The target was a head-tail adaptor protein from Clostridiaceae: MKGNEYYKKYIEKLINANPTDITIKRQVKTDDGYGGETVTTTSHSIKGHLYSKKTVRELLDISGQRTAFAAVAAEKLLCLPTEDIEEGDTFTVENRKYKVSLVKNYLDICQQIELTVIKT

The starting design was a 72-residue minibinder: MRRRYSFADEERRERAERLMKALLDAWKEFRKDPKKSTQEVIELFIELMRELEKMPEEDVEEFMDEYADLLE

The predicted pose of the binder on its target:
């Protein structure tokens, strides 16, 4: 796709308008050779745009009838496709700990990351 | 040469075009005030990508190339 360079540049501009520097923590499990395992934590830095998407959800009772509406916040990260991020990775920003729940690559132009907030 | 092959294909292309035009409008606002408009641009772009995933690769390439330099 010849337009890919343009779209990567546009994504980079979006990120750099409001960048978040993130230190990724990743657990690596290695067999110790005795039936157990060693867990080490690696870390590395990535850059992206961390944001909250608010949506309205219908709350249904057991019969499927609408009982209320709720605002639900979805925490997301937008980053370039070259950033090293995987499901299960964690990081902390402004005293909020996040866990990566899904990584979706779009046409090798960007990655959209779904996050779960873990209270500290 | 036909402009469309089926009703479903035409509707999918039209949805992608509407999303792209909304994206272009949102990009203009982003250029004026990047902090306020970033999320709208991102969400429109992702929604557009999700529509394009439903199209043949050659149609996606043609569509994306048509608009590539209009976001400048």
């Amino acid at each position: 796709m010849k337009g890919n360079e343009y779209y990567k540049k546009y994504i980079e501009k979006l990120i750099n308008a409001n960048p978040t520097d993130i230190t990724i923590k990743r657990q690596v499990k290695t067999d110790d050779g005795y039936g157990g395992e060693t867990v080490t934590t690696t870390s590395h830095s990535i850059k992206g745009h961390l944001y909250s998407k608010k949506t309205v959800r219908e709350l249904l009772d057991i019969s499927g009838q609408r009982t209320a509406f709720a605002a639900v916040a979805a925490e997301k990260l937008l980053c370039l496709p070259t950033e090293d991020i995987e499901e299960g990775d964690t990081f902390t920003v402004e005293n909020r700990k996040y866990k990566v729940s899904l990584v979706k690559n779009y046409l090798d132009i960007c990655q959209q990351i779904e996050l779960t907030v873990i209270k500290t | 040469m036909r402009r469309r092959y089926s009703f479903a294909d035409e509707e999918r292309r039209e949805r992608a075009e509407r999303l792209m035009k909304a994206l272009l409008d949102a990009w203009k606002e982003f250029r004026k005030d990047p902090k306020k408009s970033t999320q709208e641009v991102i969400e429109l772009f992702i929604e557009l990508m999700r529509e394009l995933e439903k199209m043949p690769e050659e149609d996606v390439e043609e569509f994306m190339d048509e608009y590539a330099d209009l976001l400048e």

On the target, the site combined an N-terminal helix bearing Y6, Y7, Y10, I11 and L14 with strands bearing H49, Y51, L78, Y106, I109 and C110. The target's K53, K76, K104 and E114 added charge to this largely hydrophobic surface. The binder's first and third helices met the target's helix, while its second reached across the strands. All structures and binding effects described here were computed, not measured.

## Candidate 1

With F30I + E61T + D65E, computed binding went down. The binder's F30 had rested against the target's K13, L14 and A17, but the shorter isoleucine found no lasting partner. T61 let go of the target's M1, and E65 only grazed K2, without the old hydrogen bond to the G3 backbone. Any of these losses could have contributed.

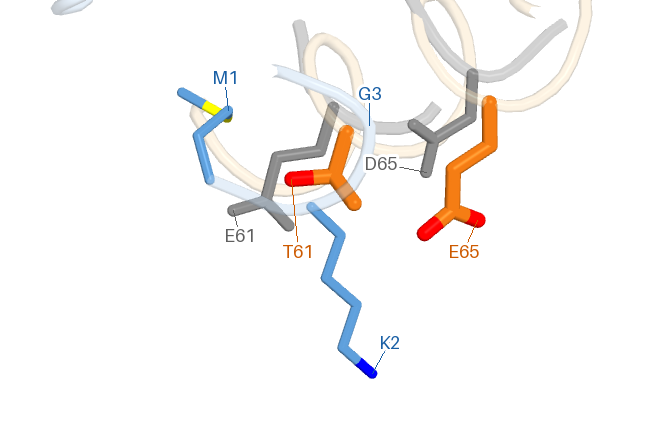
D65E and E61T beside the target's M1, K2 and G3, with old side chains gray, new ones orange and target residues blue. Here and below, any dashes link polar atoms that lie close in one sampled model; the description keeps to bonds found in a majority of the models.

## Candidate 2

Q39G + M64I left computed binding about level, so the starting design stayed. Glycine gave up the glutamine's packing on the target's Y51 and its hydrogen bond to the S52 backbone. I64 kept Y7 and traded M1 for G3. Either the lost contacts mattered little, or new packing by the binder's F45 and M49 on the target's Y7 made up for them.

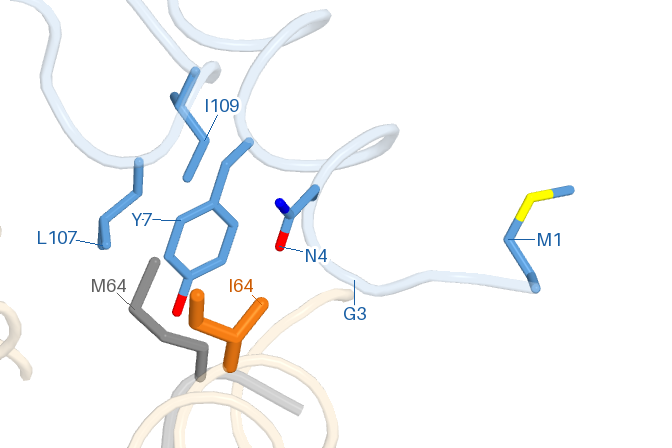
M64I with the target's M1, G3, N4, Y7, L107 and I109.

## Candidate 3

F45V + Y67P was expected to be a much weaker binder. The phenylalanine had spanned the target's I11, I109 and C110, whereas valine reached only I11. Proline, which cannot donate a backbone hydrogen bond, may also have distorted the binder's third helix, since the backbones of its M64 and A68 stopped bonding to the target's Y7.

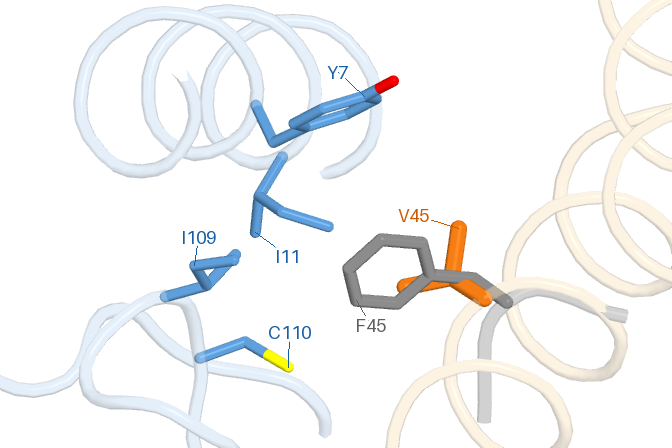
F45V with the target's Y7, I11, I109 and C110.

## Candidate 4

Computed binding fell with E53V + M64Q. The binder's E53 had formed a salt bridge with the target's K104 and packed on Y106; valine, unable to pair with a charge, touched L107 instead. Q64 gained a hydrogen bond to the target's N4 but lost M1 and the backbone bond to Y7. The new contacts apparently did not repay the old.

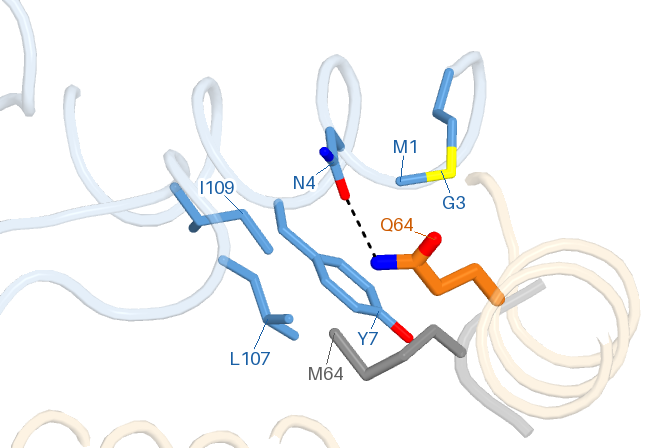
M64Q near the target's M1, G3, N4, Y7 and L107.

## Candidate 5

I42V + L71M raised computed binding and became the best design so far. Valine, one carbon smaller, kept the target's Y51 and L78 and exchanged H49 for L14. M71 lay on the target's Y7 and Y10, as leucine had. Elsewhere, the binder's R50 gained a salt bridge to the target's E114 and a hydrogen bond to Q112, and its V60 reached the target's L107. The binder may have settled more comfortably, though neither mutation was tested alone. Both were carried forward.

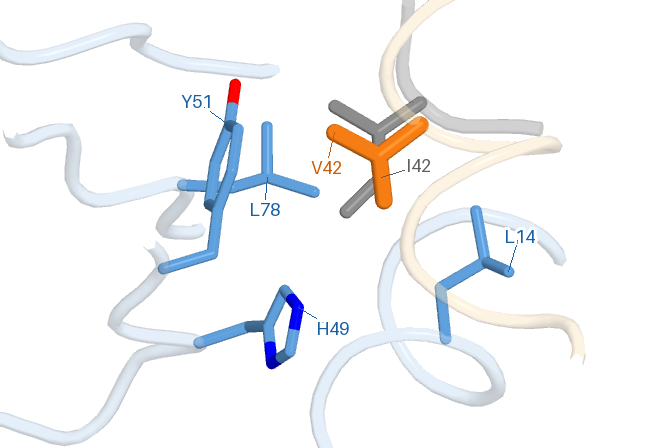
I42V among the target's L14, H49, Y51 and L78.

## Candidate 6

Against this new baseline, Q39F + E53D + E72V sent computed binding sharply down. F39 still packed on the target's Y51 but could not hydrogen-bond to S52. D53 kept its charge yet lost the salt bridge to the target's K104, probably because aspartate is one methylene shorter. V72 lost a backbone hydrogen bond to the target's Y10, and the bridge from the binder's R50 to E114 also opened.

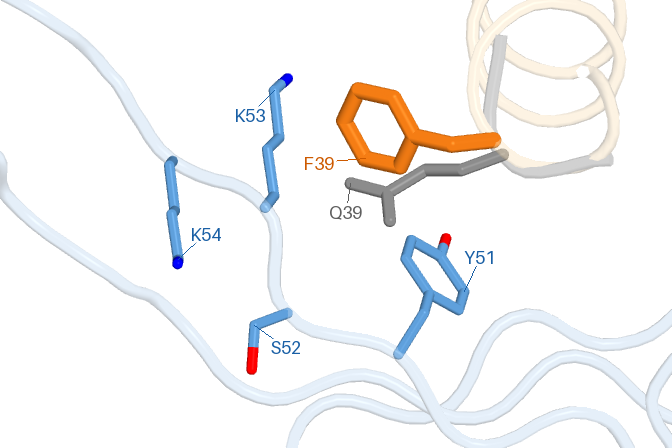
Q39F beside the target's Y51, S52, K53 and K54.

## Candidate 7

For W27D + F45M, computed binding was essentially unchanged, and candidate 5 remained the best design so far. Tryptophan had covered the target's Y10, K13 and L14; aspartate met only Y10, though it added a hydrogen bond there. M45 kept the target's I11 and gained Y10 while leaving I109 and C110. Flexible, nonpolar methionine may have been an adequate substitute, but the contacts did not explain why so much lost packing, along with the bridge to the target's E114, cost so little.

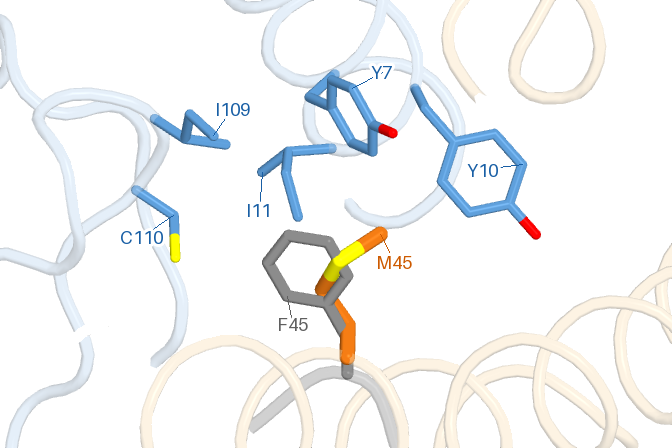
F45M with the target's Y7, Y10, I11, I109 and C110.

## Candidate 8

M64F + D65Q gave a design expected to bind more weakly. Methionine had touched the target's M1, Y7 and L107; the rigid ring kept Y7 and otherwise met G3, N4 and I109. D65 had hydrogen-bonded to the backbone of the target's K2 and G3, near the start of its helix, where a negative charge is generally welcome. Neutral Q65 made no lasting contact.

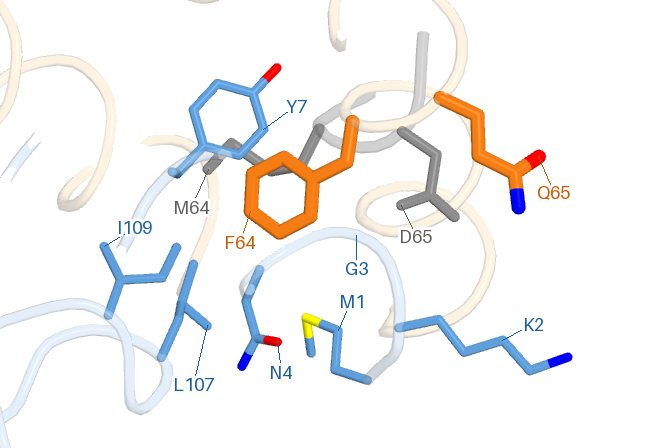
M64F and D65Q near the target's M1, K2, G3, N4, Y7 and I109.

## Candidate 9

A large drop in computed binding followed E43Q + E61K + Y67F. The direct contacts hardly changed: Q43 stayed on the target's K53, K61 on M1, and F67 still only brushed Y7. Charge was a plausible cause, since two acids were removed and a lysine added opposite a lysine-rich surface. The binder also lost its salt bridge to the target's E114 and its V60 and M64 contacts with L107.

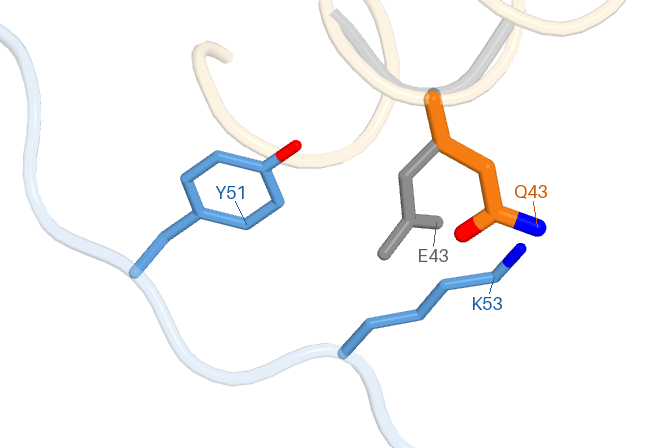
E43Q beside the target's Y51 and K53.

## Candidate 10

P34K + F45H was expected to bind far more weakly. Proline had only skimmed the target's A17 and N18, and lysine held no contact. H45 kept the target's I11 and C110 and hydrogen-bonded to Y7, but lost I109. A polar ring probably suited this greasy patch poorly, although losing proline could also have altered the start of the binder's second helix.

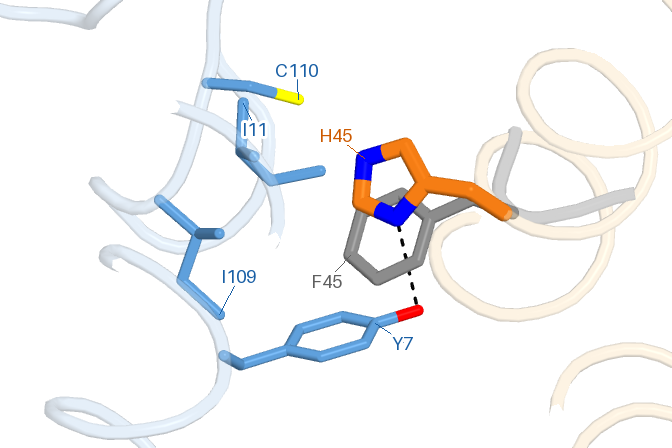
H45 replacing F45 among the target's Y7, I11, I109 and C110.

## Candidate 11

E43W + E72G lowered computed binding. Tryptophan packed on the target's K53, as glutamate had, and also reached K54, but brought no negative charge to either lysine. G72 preserved the backbone hydrogen bond to the target's Y10. As in candidate 9, two acids were gone and the binder's R50 no longer paired with the target's E114, so the loss may have been electrostatic.

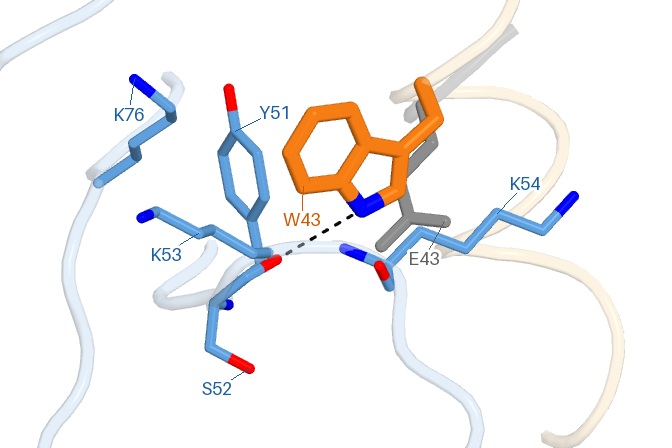
E43W with the target's Y51, S52, K53, K54 and K76.

## Candidate 12

With M64L + Y67W + A68L, computed binding dropped steeply. L64 held the target's Y7 but no longer reached M1 or L107, while W67 added a backbone hydrogen bond to Y7. The small A68 had packed on the target's Y6 and Y7, its backbone bonding to Y7 and Y10. Leucine lost the Y7 packing and the Y10 bond, suggesting that extra bulk disturbed the close approach of the helices.

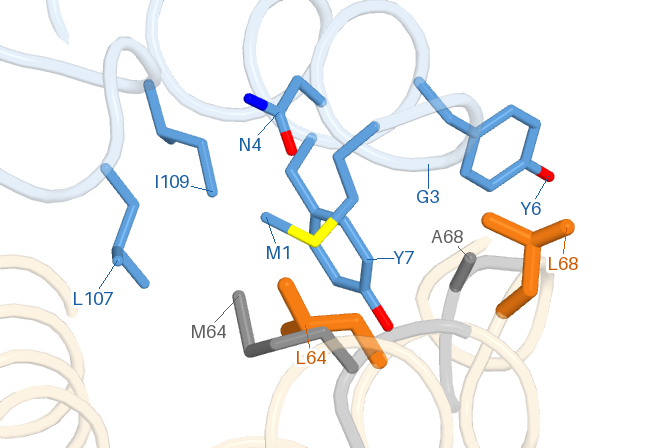
M64L and A68L near the target's M1, Y6, Y7 and L107.

## Candidate 13

The A68I + D69T variant was expected to be a weaker binder. I68 added packing on the target's G3 but lost the backbone hydrogen bond to Y7. T69 left the target's Y6 and only grazed Y10. Contacts with the target's C110, L107 and E114 also vanished, consistent with a bulkier residue at binder position 68 nudging the whole interface.

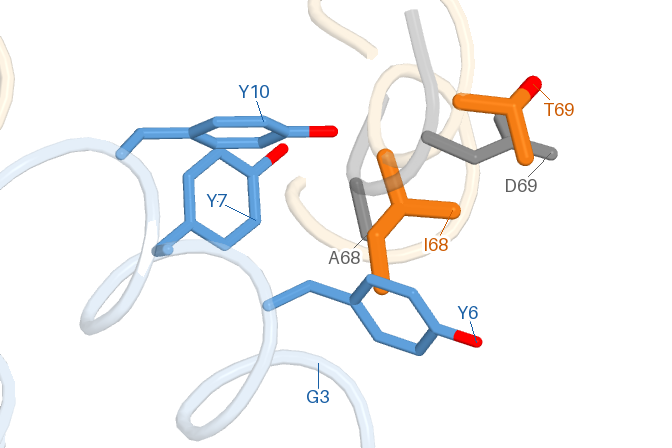
A68I and D69T against the target's G3, Y6, Y7 and Y10.

## Candidate 14

Computed binding went down a long way with I46L + M64Q + E72G. L46 kept the target's Y106 and Q112, and G72 kept its backbone bond to Y10. Q64 again hydrogen-bonded to the target's N4, at the expense of M1 and L107. The binder's F45 also slipped off the target's I109 and C110. This lost hydrophobic packing may have outweighed a new salt bridge between the binder's E43 and the target's K53.

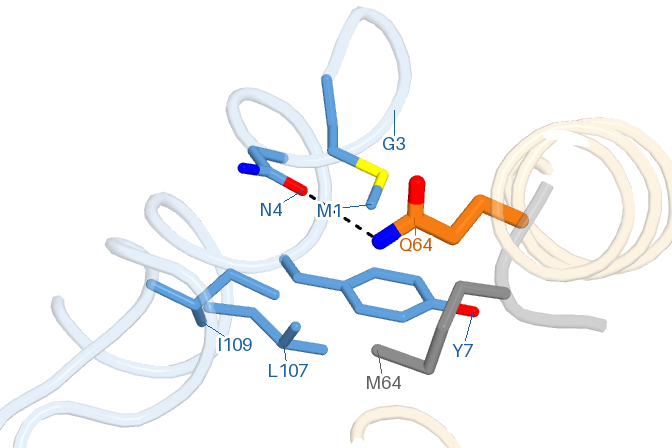
M64Q with the target's M1, G3, N4, Y7, L107 and I109.

## Candidate 15

T38W + F45W produced what was expected to be a much weaker binder. Threonine had packed on the target's L14 and H49 and hydrogen-bonded to N18. W38 touched N18, H49 and Y51 but lost L14 and that bond. W45 kept all of phenylalanine's partners and added the target's Y7. The contacts alone hardly explained the drop, though two large indoles may have crowded the interface.

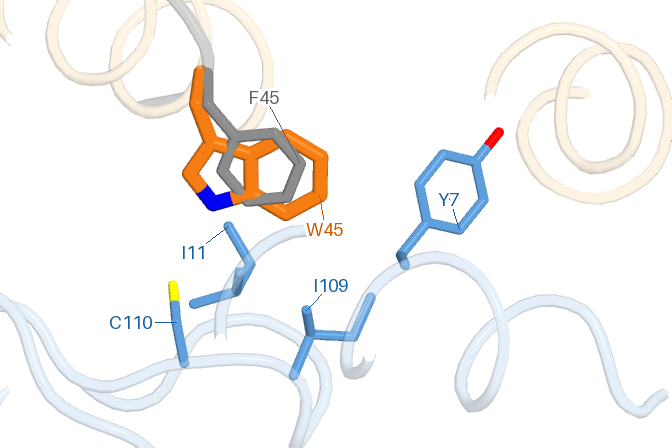
F45W among the target's Y7, I11, I109 and C110.

## Candidate 16

F30V + K35Y cut computed binding severely. Valine, like isoleucine earlier, failed to hold the target's L14 and A17. Lysine had only brushed the target's A17 and N18, whereas Y35 packed on R66, outside the original site. The binder shifted, its W27 leaving the target's Y10 and its F45 leaving C110. A lost anchor, a competing contact or both could have moved it.

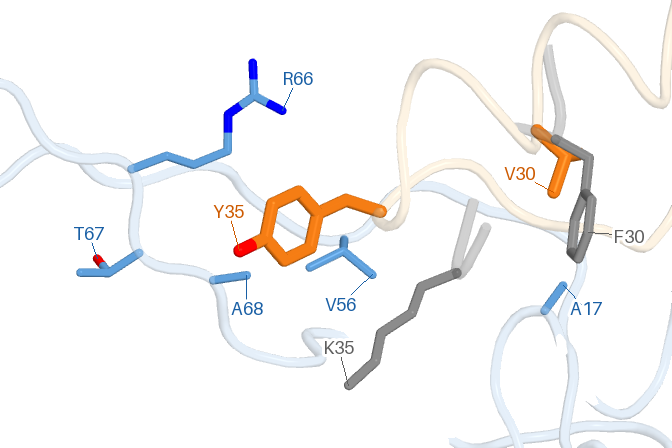
K35Y and F30V, with the old binder laid onto the new pose, and the target's A17, V56, R66, T67 and A68.

## Candidate 17

Computed binding went up with A26E + T38V + Q39N, and all three mutations were kept. Binder position 26 made no lasting contact before or after. Valine, shaped like threonine but nonpolar, gave up the hydrogen bond to the target's N18, kept L14 and H49, and added A17. The shorter N39 stayed on the target's Y51 and moved its hydrogen bond from S52 to H49. The binder's E43 gained a hydrogen bond to the target's Y51 and a salt bridge to K53, while its R50 lost the bond to Q112. A closer fit may have helped, but no single mutation could be credited.

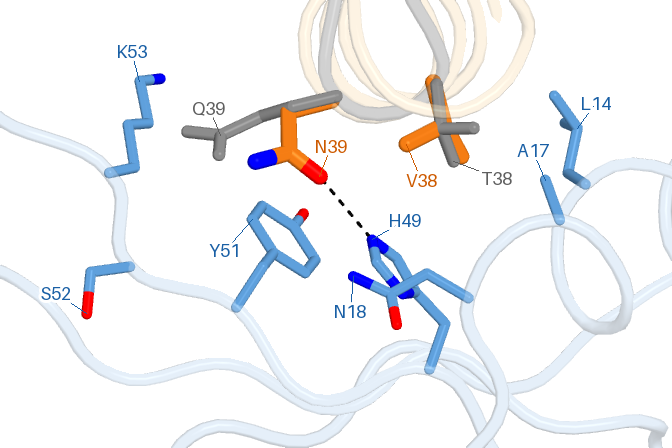
T38V and Q39N with the target's L14, A17, N18, H49, Y51 and K53.

## The final design and what the target wants

Candidate 17 was the best overall, carrying A26E + T38V + Q39N + I42V + L71M: MRRRYSFADEERRERAERLMKALLDEWKEFRKDPKKSVNEVVELFIELMRELEKMPEEDVEEFMDEYADLME

It was expected to be a far stronger binder than the starting design, and its interface was predicted with confidence.

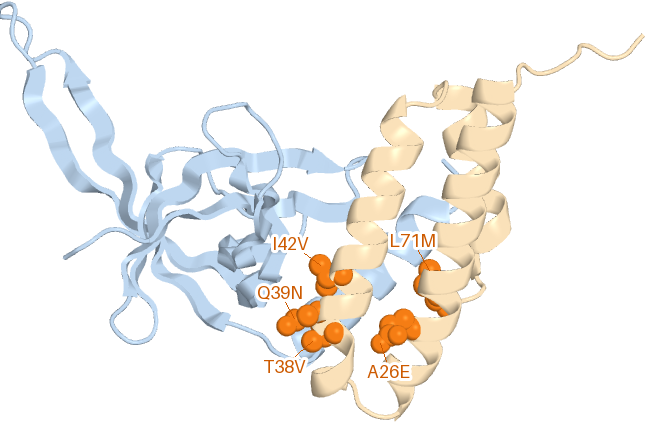
The final complex, with the target pale blue, the binder pale orange and the side chains that differ from the start as orange spheres.

The predictions favored a well-fitted hydrophobic center, although mutations always came in groups, so each preference is an inference. Binder position 45, over the target's I11, I109 and C110, suited phenylalanine and perhaps methionine; designs with valine, histidine or tryptophan fared far worse. Small valines at binder positions 38 and 42 suited the target's L14 and the neighboring strands, with asparagine at 39 reaching the target's H49.

Along the target's helix, the predictions favored phenylalanine at binder position 30, alanine at 68 and methionines at 64 and 71. Isoleucine at 64 and aspartate in place of W27 each appeared tolerable in one combination. Around this center, the favored binder kept E43, E53 and R50 paired with the target's K53, K104 and E114, respectively, and D65 against the target's N-terminal backbone. The predictions argued against removing or shortening those acids, shrinking position 30, adding bulk at 38 or 68, and putting proline into the third helix.